The starting design, a 76-residue minibinder, lay with its first and third helices against a cation transporter from Salicibibacter, possibly a single domain of that protein.

Target sequence: MKKIVFEIHPLTCVGCAKKIEDRFYEQSGILAINVYGQLGKILVRYDGSEINIEQLETILAELDYPIISKTTA

Starting design: NRNRREREKRAKILELDKALFYLQRAARRGASPRTIRRIISYIERLVREIVKEDDDFREIVRDVLRLIRRYARLLQ

The two are predicted to dock like this:
């Protein structure tokens, strides 16, 4: 099992964190997600055999959240 | 069960995010020191609850405390 933390610009709306969470859970292979919108951090635990980092990055790009940095564990 | 517990944990994390949003908004709007302190105290309680339930949150706690300390200094 794998973990990644994405850094994005801090969110500017109250409901945006939930929207990100829901969009990620539409994908298979998402084990856990913690969205810290006011810190601009999204922590994802995922199954690397079902989904890869590029697919996770695509989710954020489709939602128009440019990734500032990423940290794998 | 595990799915219910995970959903409840995520709800607490979303509640923390909402509280941080309202702290910053309250400060920008010139809320009283008493109001700011109440929001900070609520955030501190949420942090204590989440850290007991989520090992990954431990690496985030410092960032949360750093954010709220910015506003706690204004209460001096």
């Amino acid at each position: 099992m794998k973990k990644i933390v994405f850094e994005i610009h801090p969110l500017t709306c109250v409901g945006c964190a939930k929207k990100i969470e829901d969009r990620f859970y539409e994908q298979s292979g998402i084990l856990a997600i913690n969205v810290y919108g006011q810190l601009g951090k999204i922590l994802v635990r995922y199954d690397g055999s079902e989904i890869n980092i590029e697919q996770l990055e695509t989710i954020l790009a489709e939602l128009d959240y440019p990734i500032i940095s990423k940290t794998t564990a | 069960n595990r799915n219910r517990r995970e959903r409840e944990k995520r709800a607490k994390i979303l509640e923390l995010d909402k509280a941080l949003f309202y702290l910053q908004r309250a400060a920008r709007r010139g809320a009283s020191p008493r109001t700011i302190r109440r929001i900070i105290s609520y955030i501190e309680r949420l942090v204590r609850e989440i850290v007991k339930e989520d090992d990954d949150f431990r690496e985030i706690v410092r960032d949360v405390l750093r954010l709220i300390r910015r506003y706690a200094r204004l209460l001096q």

On helix 1, Arg10 paired with target Glu21, Ile13 rested on target Asn34 and Tyr36, and Asp17 hydrogen-bonded to the backbone of target Gly37 and Gln38. Helix 3 covered the target's strands, with Phe57 and Ile60 against target Tyr36, while Asp56, Glu59 and Asp63 met a basic patch of target Lys3, Lys41 and Arg45. All structures and effects were computed, not measured experimentally.

## Step 1

The binder received lysine in place of Arg10 and Gln24, histidine in place of Phe21 and leucine in place of Glu59. The modelled interaction grew stronger, and this variant became the parent. Leu59 traded a salt bridge to target Lys3 for packing against target Val5, Leu43 and Ala73, a plausible hydrophobic gain. Lys10 left target Tyr25 but kept its salt bridge and hydrogen-bonded to target Asn34 and the Ile33 backbone. Lys24 added a bond to the target Gln38 backbone, whereas His21 lost target Val14. No substitution could be credited alone.

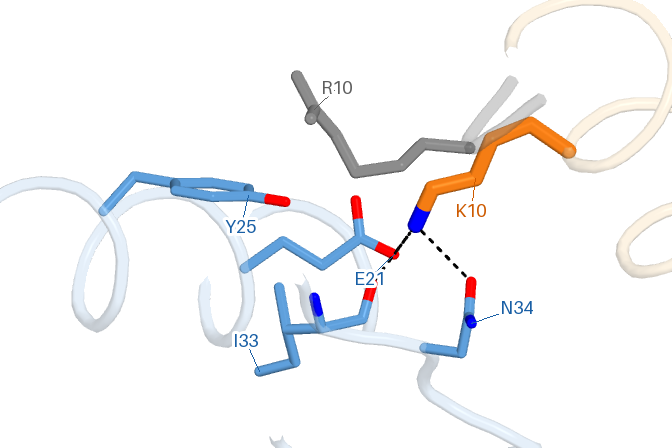
Lysine (orange) in place of Arg10 (gray), with target Glu21, Tyr25, Ile33 and Asn34 (blue). In every panel, a dashed line is a polar contact in that particular model; the description keeps to bonds found in a majority of the models.

## Step 2

With tyrosine in place of His21, glutamate of Lys24, phenylalanine of Asp56 and valine of Ile60, the design came out far behind in the prediction. Glu24 lost the hydrogen bonds to target Gln38, and Val60 lost target Tyr36. Phe56 lay against target Lys3 and Arg45 but could not pair with their charges.

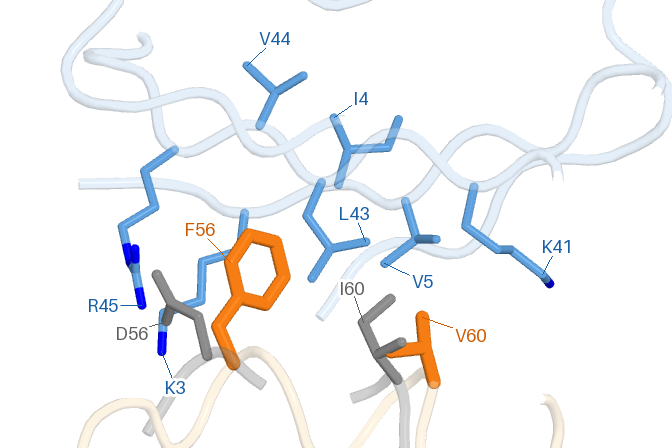
Phenylalanine and valine in place of Asp56 and Ile60, near target Lys3, Lys41, Leu43 and Arg45.

## Step 3

Valine in place of Ile13, tyrosine of Phe57, glutamate of Asp63 and phenylalanine of Leu67 were expected to reduce affinity sharply. Val13 no longer reached target Asn34, Tyr57 left target Tyr36, and Glu63 touched target Lys41 without a salt bridge, suggesting that reach mattered as well as charge.

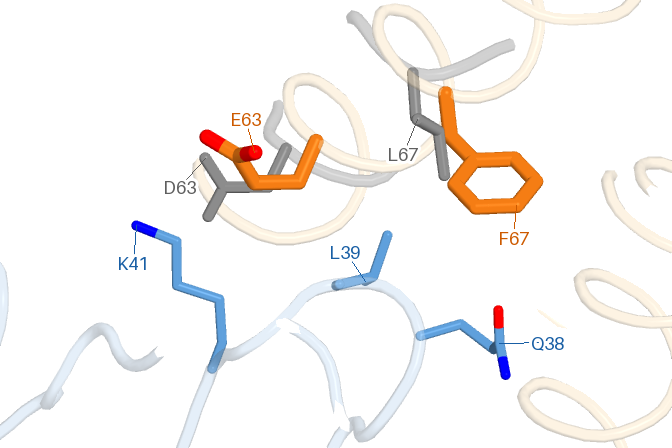
Glutamate and phenylalanine in place of Asp63 and Leu67, beside target Gln38, Leu39 and Lys41.

## Step 4

With leucine in place of Lys9, arginine of Tyr22, proline of Arg62 and methionine of Leu74, the design came out ahead in the prediction and became the parent. None of these positions touched the target consistently before or after, and proline usually strains a helix. The contacts did not explain the gain.

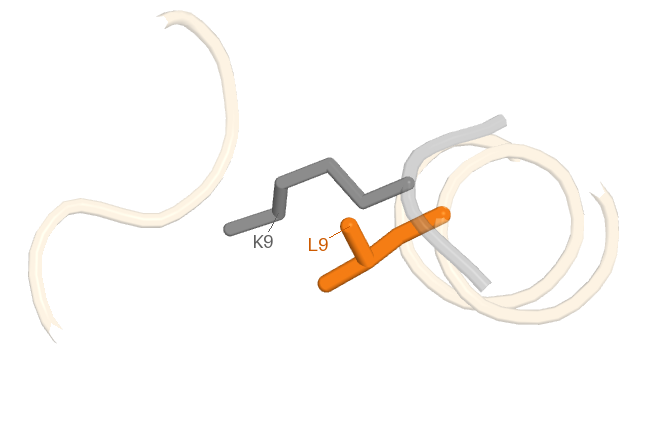
Leucine in place of Lys9, with no target residue nearby.

## Step 5

Leucine in place of both Asp56 and Ile60, tyrosine of Val64 and methionine of Leu67 weakened the modelled interaction. Leu56 gave up the salt bridges to target Lys3 and Arg45, although the binder's Asp54 and Asp55 formed replacements, perhaps limiting the cost. Leu60 and Tyr64 settled against target Leu39, but Leu20 and Leu59 lost hydrophobic contacts.

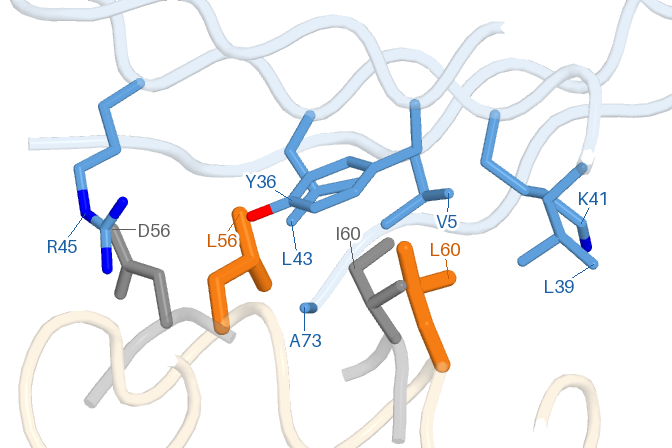
Leucines in place of Asp56 and Ile60, near target Val5, Tyr36, Leu43 and Arg45.

## Step 6

Asparagine in place of Asp17, serine of both Leu20 and Asp54, and glycine of Ile60 left the design far behind in the prediction. No reliable pose emerged. Serine and glycine probably removed packing that Leu20 had supplied at target Leu39, and Ile60 at target Val5, Tyr36 and Leu43.

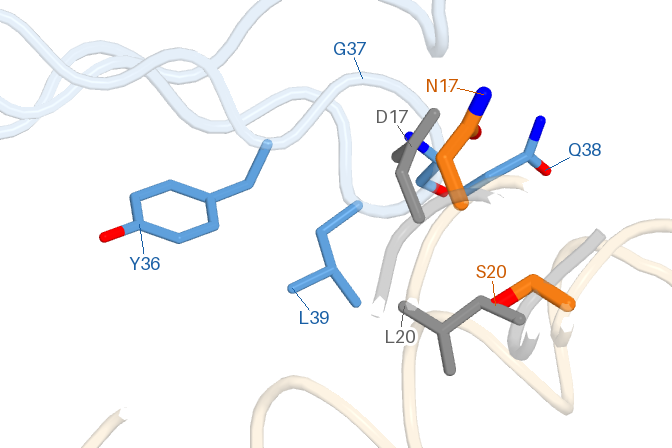
Asparagine and serine in place of Asp17 and Leu20, overlaid on the parent's pose near target Gly37, Gln38 and Leu39.

## Step 7

Predicted affinity fell steeply with serine in place of Glu6, glutamate of Leu20, glutamine of Leu59 and valine of Ile60. Gln59 abandoned the hydrophobic patch for target Lys3, and Val60 lost target Val5 and Leu43. Uncovering that nonpolar surface was a likely cost, as was placing a charge against target Leu39.

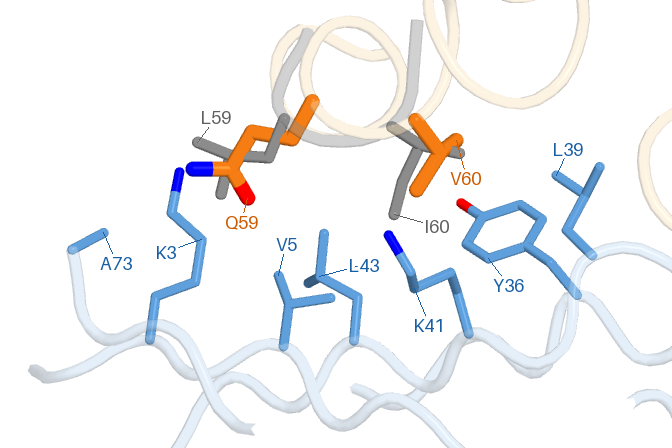
Glutamine and valine in place of Leu59 and Ile60, near target Lys3, Val5, Tyr36 and Leu43.

## Step 8

The modelled interaction became much weaker with methionine in place of Leu16, arginine of Asp17, histidine of Phe57 and valine of Ile60. The binder could not be placed with confidence. Arginine's side chain cannot accept backbone hydrogen bonds as aspartate's can, which may have contributed.

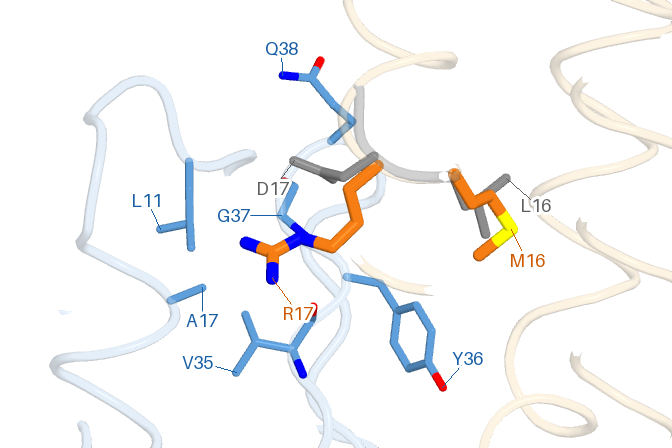
Methionine and arginine in place of Leu16 and Asp17, overlaid on the parent's pose near target Tyr36, Gly37 and Gln38.

## Step 9

Serine in place of Ile13, glutamine of Asp56, phenylalanine of Leu59 and tryptophan of Asp63 were expected to reduce affinity greatly. The pose was uncertain, plausibly because both acids that had paired with the target's basic patch were gone, along with the nonpolar bulk of Ile13.

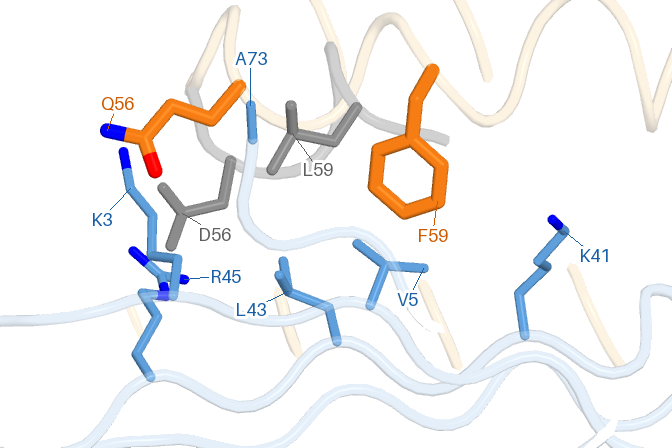
Glutamine and phenylalanine in place of Asp56 and Leu59, near target Lys3, Val5, Leu43 and Arg45.

## Step 10

A variant with arginine in place of Ile13, glutamate of Asp17, leucine of Asp54 and proline of Phe57 fell far behind in the prediction. It had no dependable pose. Ile13 and Phe57 had both lain against target Tyr36, and a charged chain and a proline were probably poor replacements.

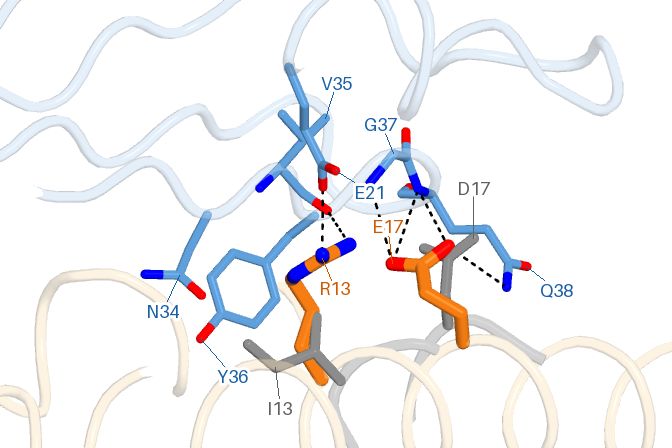
Arginine and glutamate in place of Ile13 and Asp17, near target Asn34, Tyr36, Gly37 and Gln38.

## Step 11

Aspartate in place of Ile13, glutamate of Asp54 and tryptophan of both Leu20 and Val64 greatly weakened the modelled interaction. The arrangement was unresolved, but burying a charge against target Tyr36 and crowding target Leu39 with large rings were possible causes.

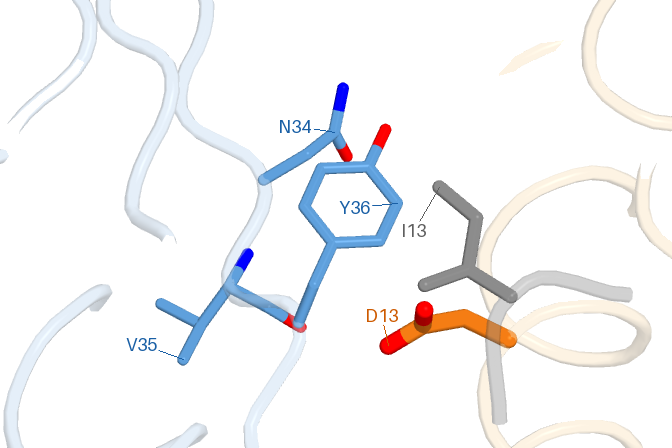
Aspartate in place of Ile13, overlaid on the parent's pose near target Asn34, Val35 and Tyr36.

## Step 12

Expected affinity dropped sharply with glutamate in place of Asp56, leucine of Phe57, histidine of Leu59 and isoleucine of Val64. Glu56 kept the salt bridge to target Lys3 but not to target Arg45. Leu57 shifted from target Tyr36 to Asn34, His59 only grazed target Leu43, and Lys24 lost its hydrogen bonds.

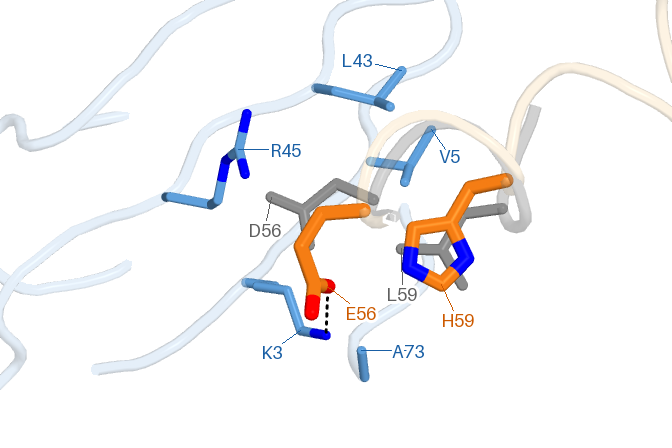
Glutamate and histidine in place of Asp56 and Leu59, near target Lys3, Leu43 and Arg45.

## Step 13

Glutamate in place of Lys10, arginine of Lys24, tyrosine of Asp56 and leucine of Phe57 put the design far behind in the prediction. Glu10 faced target Glu21 with a like charge, presumably turning attraction into repulsion. Arg24 disengaged from target Gln38, and Tyr56 offered packing but no salt bridges.

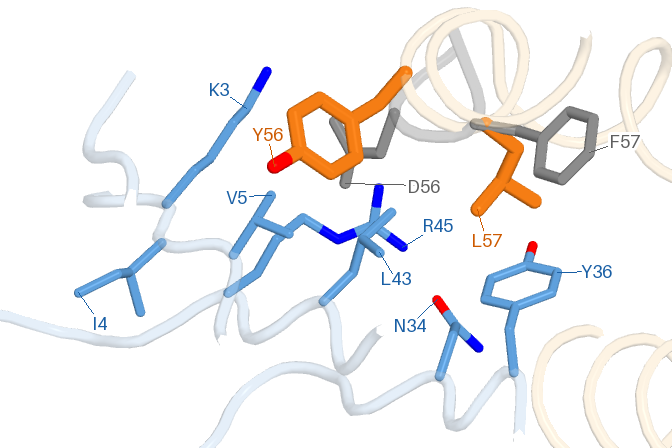
Tyrosine and leucine in place of Asp56 and Phe57, near target Lys3, Tyr36 and Leu43.

## Step 14

With leucine in place of Ile13, isoleucine of Leu16, glutamate of Asp17 and tyrosine of Phe57, the modelled interaction was much weaker. Although every substitution was conservative, no trustworthy pose remained, suggesting that the surface around target Tyr36 and Gly37 demanded a particular shape and length.

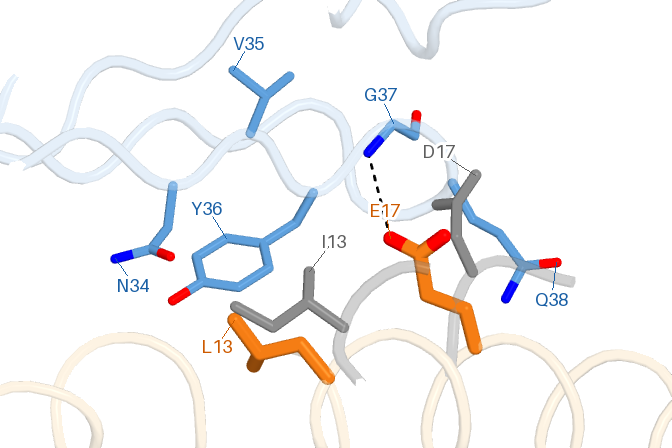
Leucine and glutamate in place of Ile13 and Asp17, near target Asn34, Tyr36 and Gly37.

## Step 15

Tyrosine in place of Asp17, asparagine of Asp56, leucine of Phe57 and isoleucine of Leu67 were expected to reduce affinity severely. As in every variant lacking Asp17, the placement was unreliable. This pointed to its backbone hydrogen bonds as an anchor, although it was never changed alone.

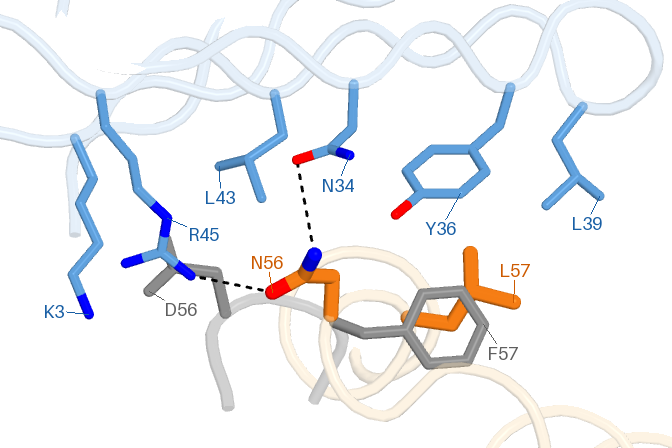
Asparagine and leucine in place of Asp56 and Phe57, near target Lys3, Tyr36 and Arg45.

## Step 16

The prediction placed a variant with methionine in place of Leu20, glutamate of Asp56, lysine of Leu59 and valine of Leu67 far behind the parent. Met20 preserved leucine's contacts, but Glu56 again failed to pair with target Arg45. Lys59 merely brushed target Ala73, its charge probably ill suited to a hydrophobic patch bordered by basic residues.

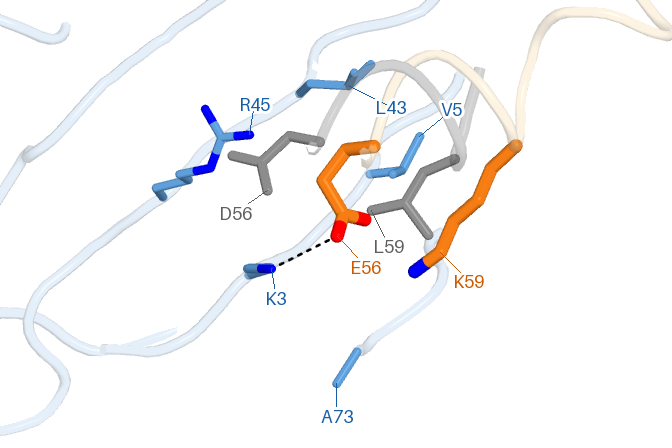
Glutamate and lysine in place of Asp56 and Leu59, near target Lys3, Arg45 and Ala73.

## Step 17

Serine in place of Lys10, glycine of Asp56, leucine of Phe57 and alanine of Leu67 made the modelled interaction far weaker. Ser10 held target Glu21 by a hydrogen bond instead of a salt bridge, Gly56 lost aspartate's charge pairing, and Leu57 left target Tyr36. A new bridge from Asp54 to target Arg45 apparently could not compensate.

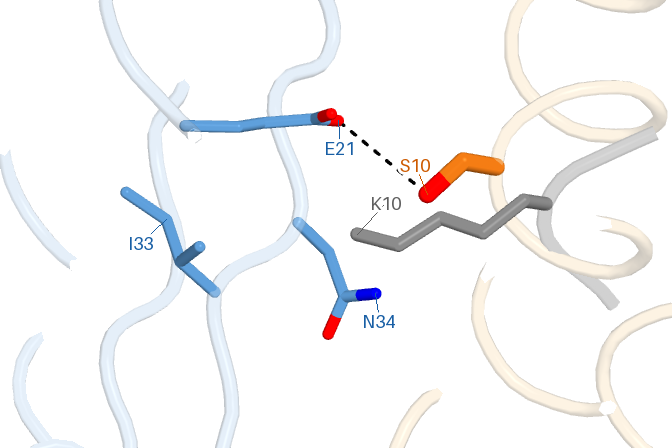
Serine in place of Lys10, near target Glu21, Ile33 and Asn34.

## The final design and the target's preferences

The best design in the prediction was that of step 4, which also carried the substitutions of step 1. Its interface was modelled with confidence.

Final design: NRNRRERELKAKILELDKALHRLKRAARRGASPRTIRRIISYIERLVREIVKEDDDFRLIVPDVLRLIRRYARMLQ

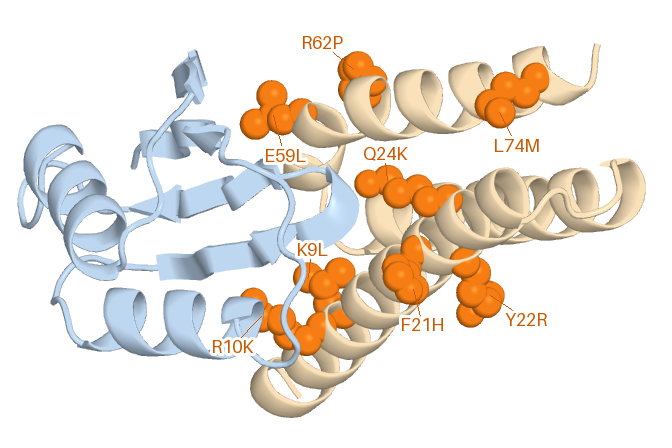
The final complex, with the target pale blue, the binder pale orange and side chains differing from the start as orange spheres.

The predictions favored a nonpolar centre: Ile13, Phe57 and Ile60 around target Tyr36, Leu20 on target Leu39, and Leu59 on target Val5, Leu43 and Ala73. Around it they favored short acids, with Asp17 at the backbone of target Gly37 and Gln38, Asp56 at target Lys3 and Arg45, and Asp63 at target Lys41. Lysines at binder positions 10 and 24 suited target Glu21 and Gln38, respectively.

Because substitutions came in groups, these preferences remained inferences. Taken together, the predictions argued against replacing Asp17, lengthening or neutralizing the other interface aspartates, placing acids at positions 10 or 24, and making the central side chains smaller or more polar.